# Side-chain replacements in a minibinder against an HxlR family transcriptional regulator

The target was an HxlR family transcriptional regulator from Mucilaginibacter.

Target sequence: MGMINVNGKVQEATCLQERAAMLDTFEALAGKWKLPILRYLSNRPDEQNTFKKIQRELGAISAKVLTQELKDLETNKLITRTVLPTKPVMVAYRVTQHGLTVIPLTDQIVQWGLNHRTELR

Starting binder sequence: SREEIIKALAEEITPEVVDIADEEELDKVVEAYADEFPVGPEELKEIYREALELKKEELAREAREQQ

Every structure and every gain, loss or tie described here was computed rather than measured.

## Round 1: E12D/A32S/Y33G

E12D/A32S/Y33G ranked far worse than the starting design, which remained the running best. Binder E12 in helix 1 had rested against target P88, while A32 and Y33 in helix 2 had covered target P85/T86 and K87/V89, respectively. The variant could not be placed reliably. Removing the aromatic ring plausibly hurt, although the replacements were not separated.

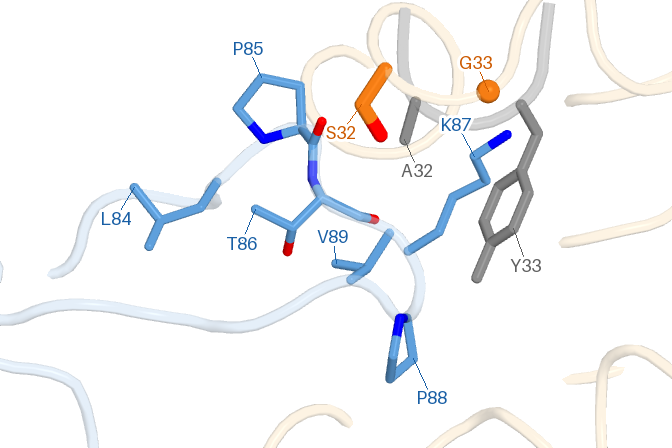
A32S and Y33G laid onto the earlier pose beside target residues L84 to V89, with old side chains gray, new ones orange and target residues blue. In every panel, a dashed line is a polar contact in that particular model; some don't hold up in repeat predictions, and the text doesn't count them.

## Round 2: A21P

The predicted effect of A21P was strongly negative, and it was dropped. Binder A21, a loop residue, had made no consistent contact with the target, so lost contacts did not explain the variant's uncertain placement. Proline restricts the backbone and may have suited the loop poorly in this sequence.

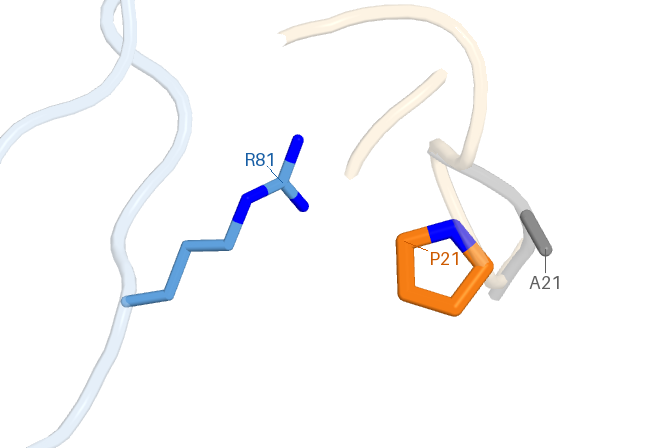
A21P near target R81.

## Round 3: A8K/E16D/V17L

With A8K/E16D/V17L, predicted binding was stronger, and the variant became the running best. In the binder loop, D16 kept glutamate's contacts with target F51 and V91, added packing and a hydrogen bond with Y93, and hydrogen-bonded through its backbone to R81. L17 extended valine's contact with target V89 to include V91. Position 8 in helix 1 stayed off the interface.

Elsewhere, binder T14 and P15 met target K52 and F51, respectively, and binder K28 hydrogen-bonded to the backbone of target V83, which binder I20 no longer touched. A shorter acid and a larger hydrophobic side chain may together have seated the loop better.

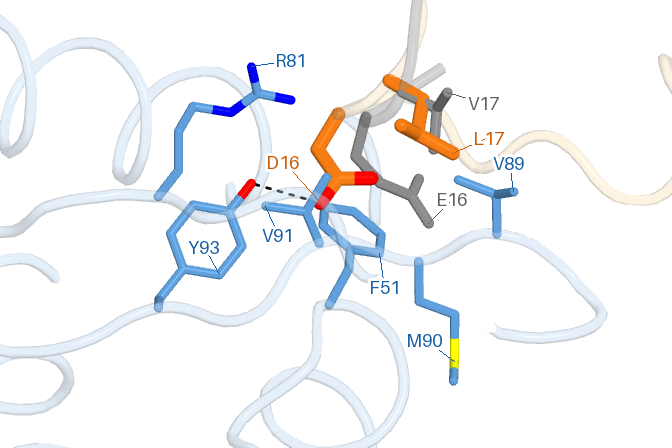
E16D and V17L with target F51, R81, V89, V91 and Y93.

## Round 4: D16E/L17T/E25M

D16E/L17T/E25M came out far behind the running best in the prediction and was discarded. Binder E16 retained only target F51, losing the hydrogen bonds, and the smaller, polar T17 retained only V91. In helix 2, M25 still touched target V83 and reached V89 but lacked glutamate's salt bridge to R81.

The binder shifted: its I20 and E24 gained contacts around target R81 and V83, while its E12, T14 and P15 lost those with P88, K52 and F51. The loop appeared less well anchored, but no single replacement could be blamed.

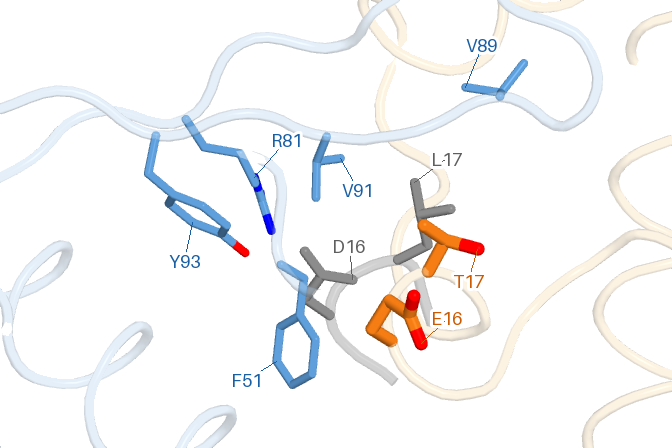
D16E and L17T with target F51, R81, V89, V91 and Y93.

## Round 5: E36D

E36D left predicted affinity essentially unchanged and was not retained. At this binder loop position, both acids lay against target K87 and formed a salt bridge with it. The flexible lysine could presumably accommodate either length.

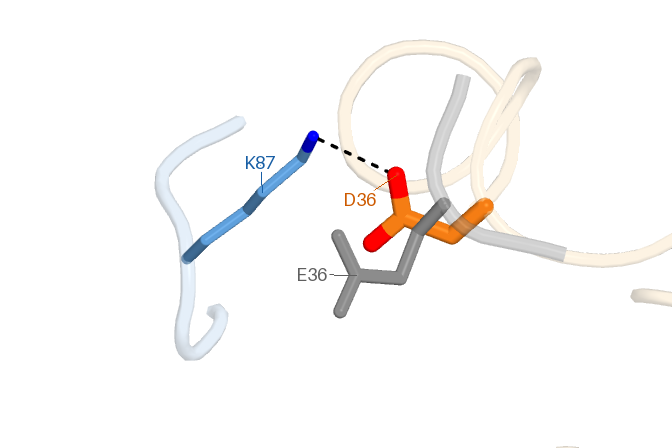
E36D beside target K87.

## Round 6: T14Q/D19E/D35Y

Predicted affinity fell sharply with T14Q/D19E/D35Y, and the running best stood. All were in binder loops: T14 had touched target K52, D19 had formed a salt bridge with target K71, and D35 had lacked a regular partner. No dependable complex emerged. Longer side chains at 14 and 19 may have fitted poorly, even with the negative charge preserved.

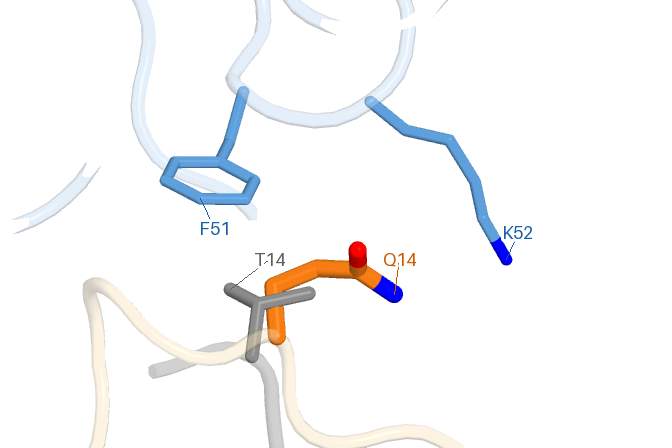
T14Q near target F51 and K52.

## Round 7: Y33W

Y33W gave much weaker predicted binding and was rejected. Binder Y33 had lain against target K87 and V89 and hydrogen-bonded to the V89 backbone. With tryptophan, the binding geometry was unresolved. Its bulkier ring lacks the tyrosine hydroxyl, suggesting that this site needed a particular shape or polar group beyond aromatic character.

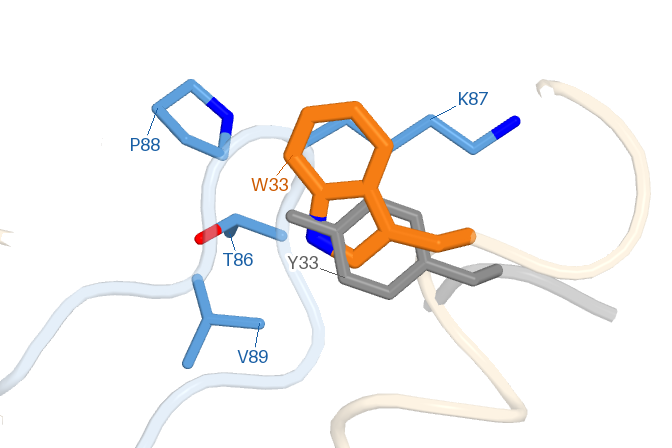
Y33W beside target T86, K87, P88 and V89.

## Round 8: P15E/E25S/V29E

P15E/E25S/V29E ranked far worse and was set aside. Binder P15 had contacted target F51 and T67. In helix 2, E25 had engaged target R81 and V83, and V29 had touched target V89. The variant had no reliable placement, possibly because charged groups now faced the nonpolar F51 and V89.

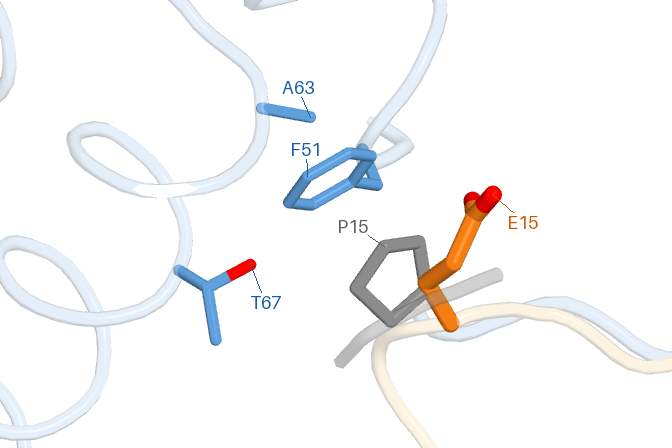
P15E laid onto the earlier pose near target F51, A63 and T67.

## Round 9: E12Y/L17P/K28R

For E12Y/L17P/K28R, the predicted effect was strongly negative, so none was kept. Binder E12 had touched target P88, and L17 had covered V89 and V91. Binder K28 had lain along target V83 and P85, hydrogen-bonding to the V83 backbone. The new complex was too uncertain to interpret. Proline could have distorted the loop, or arginine's broader tip could have disturbed the hydrogen bond.

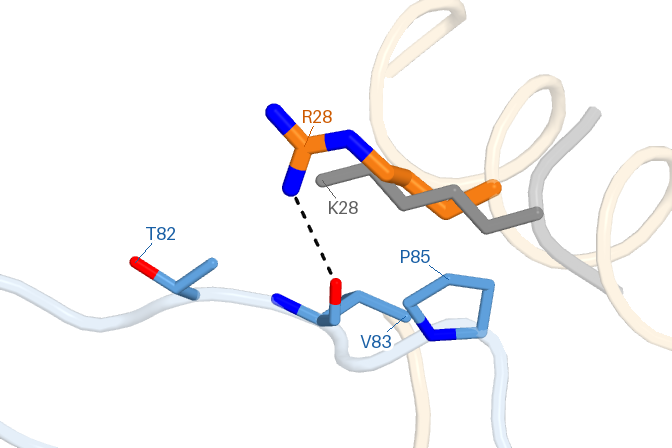
K28R near target T82, V83 and P85.

## Round 10: D16A/Y33H/E36M

Predicted binding was far weaker with D16A/Y33H/E36M, leaving the running best in place. No credible arrangement was obtained. Alanine removed the binder carboxylate facing target Y93, histidine shortened the ring beside target K87 and V89, and methionine could not form a salt bridge with K87. Any of these might have contributed.

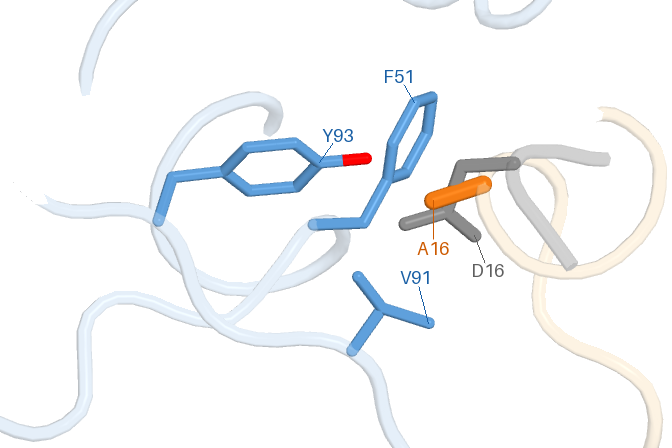
D16A with target F51, V91 and Y93.

## Round 11: Y33H/E36D/Y48I

Y33H/E36D/Y48I came out far behind in the prediction and was not carried forward. Its position on the target was uncertain. E36D alone had been neutral, and binder Y48 in helix 3 had only grazed target V89. Suspicion therefore fell on the loss of Y33's packing and hydrogen bond to target V89, although Y48I might also have disturbed the binder's fold.

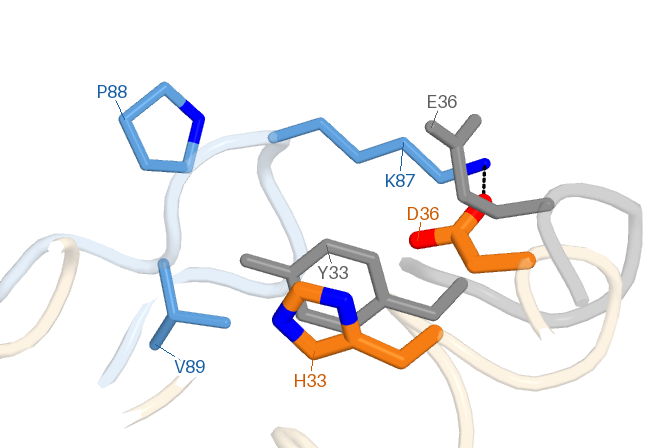
Y33H and E36D beside target K87, P88 and V89.

## Round 12: E25R

Predicted affinity rose with E25R, which joined the running best. Binder E25 had formed a salt bridge with target R81 and leaned on V83, whereas arginine only brushed V83. Binder D16 also lost its backbone hydrogen bond to target R81, and binder V29 lost contact with V89. However, binder I20 now settled against target R81, V83 and V91. This nonpolar packing may have outweighed the losses, making the original salt bridge dispensable.

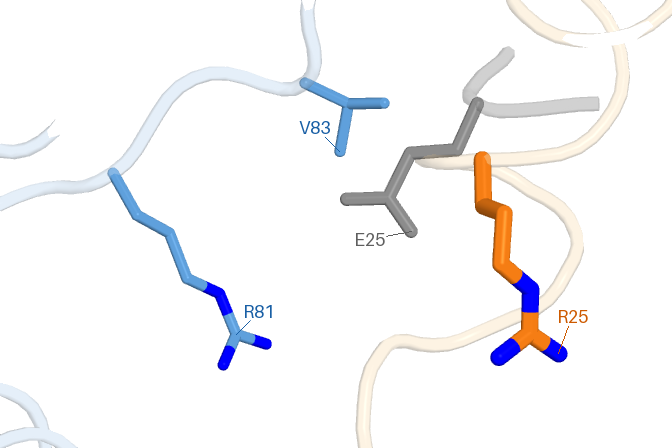
E25R near target R81 and V83.

## Round 13: E12Y

E12Y ranked about level with the running best and was not adopted. Tyrosine touched target P88 as glutamate had, and binder Y33 regained its hydrogen bond to the target V89 backbone. Position 12 thus seemed tolerant, suggesting that the other replacements had driven the loss in round 9.

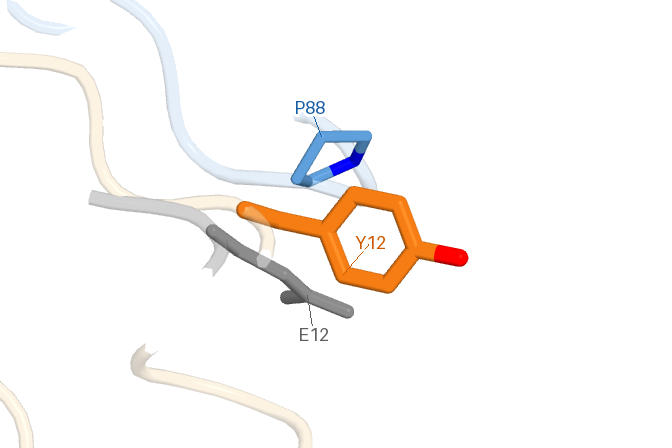
E12Y beside target P88.

## Round 14: A21P

This time A21P ranked better, and it was incorporated into the running best. Alanine had made no lasting target contact, and proline only skimmed target R81, so direct packing explained little. The same replacement had been strongly unfavorable in round 2, before A8K/E16D/V17L and E25R were present. Proline may have stiffened a loop conformation that was useful only in the newer sequence.

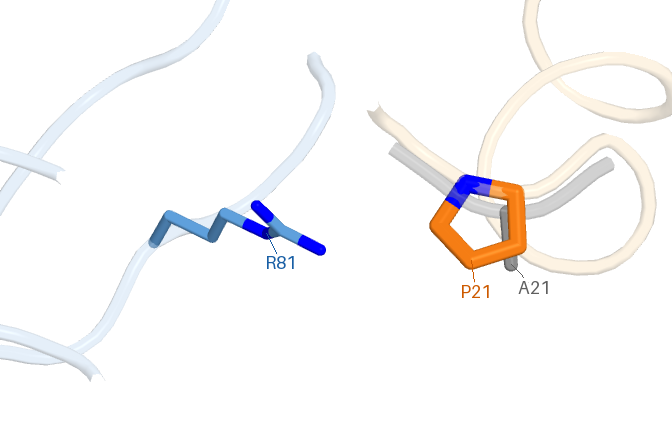
A21P near target R81.

## Round 15: L17V

L17V weakened predicted binding, and leucine was retained. Leucine had sat firmly against target V89 and V91, which the shorter valine scarcely reached. Binder R25 also lost its packing against target V83, and binder Y33 against V89. This isolated reversal supported a contribution from leucine in round 3, probably through fuller coverage of the hydrophobic patch.

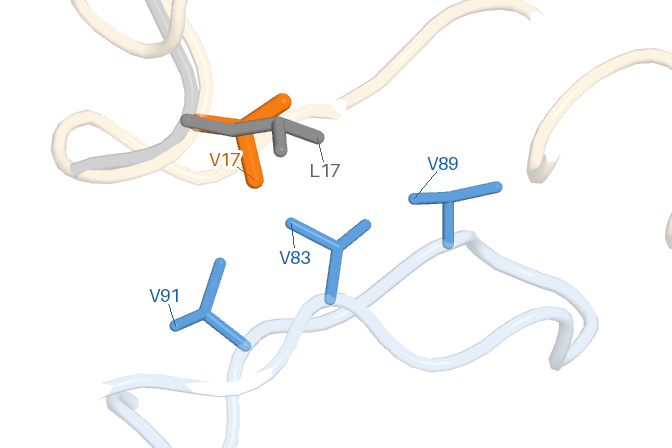
L17V with target V83, V89 and V91.

## Round 16: P15A/L17V/D19P

P15A/L17V/D19P ranked far worse and was discarded. Binder P15 had contacted target F51, L17 had covered V89 and V91, and D19 had paired with K71. The variant could not be positioned with confidence. Beyond the cost already seen for valine, removing the acid and moving a proline along the loop may have disrupted both charge pairing and backbone shape.

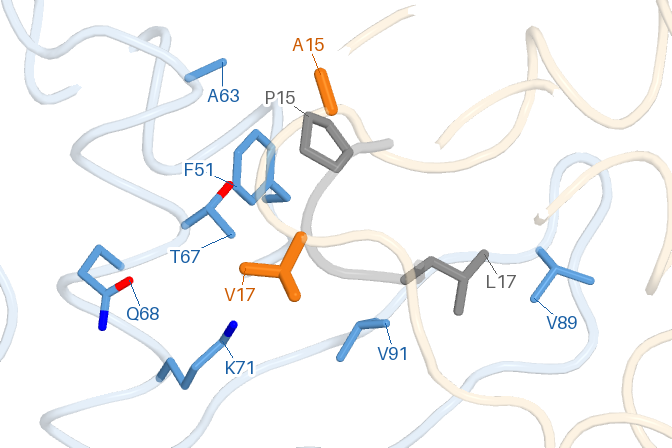
L17V and P15A laid onto the earlier pose near target F51, T67, K71, V89 and V91.

## The final design

The best design overall, from round 14, carried A8K/E16D/V17L/A21P/E25R. It ranked far better than the starting design, and its interface was predicted with confidence.

Final binder sequence: SREEIIKKLAEEITPDLVDIPDEERLDKVVEAYADEFPVGPEELKEIYREALELKKEELAREAREQQ

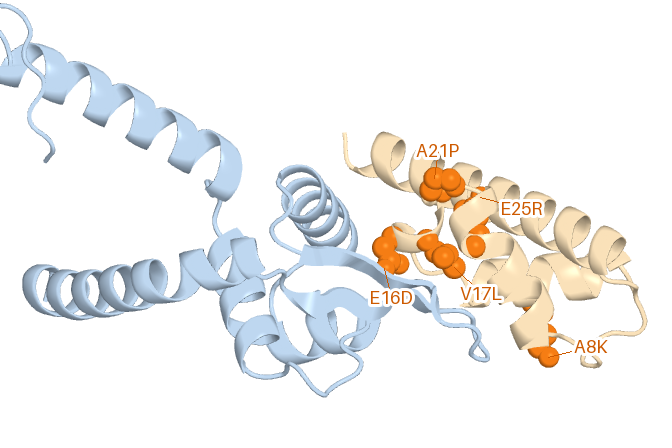
The final complex, with the target pale blue, the binder pale orange and side chains differing from the start shown as orange spheres.

## What the predictions favor

The predictions favored a binder loop fitted closely to the target's strands and neighboring F51. Leucine at 17 covered target V89 and V91, and isoleucine at 20 covered R81, V83 and V91. A short acid at 16 hydrogen-bonded to target Y93 and joined binder T14 and P15 against F51, although its benefit was never isolated. Proline at 21 helped only in the later sequence.

Along helix 2, the preferred design placed R25 and K28 against target V83, with K28 bonding to its backbone, E31 and A32 against P85, and tyrosine at 33 against K87 and V89. Binder acids at 19, 24 and 36 paired with target K71, R81 and K87, respectively. Either acid served at 36, position 12 accepted glutamate or tyrosine, and arginine was preferred to glutamate at 25.

The predictions argued against shortening L17 or exchanging Y33 for tryptophan. Less certainly, because the replacements came in groups, they also disfavored smaller residues at 33, loss of aspartate at 16 or 19, and charges at the nonpolar positions 15 and 29.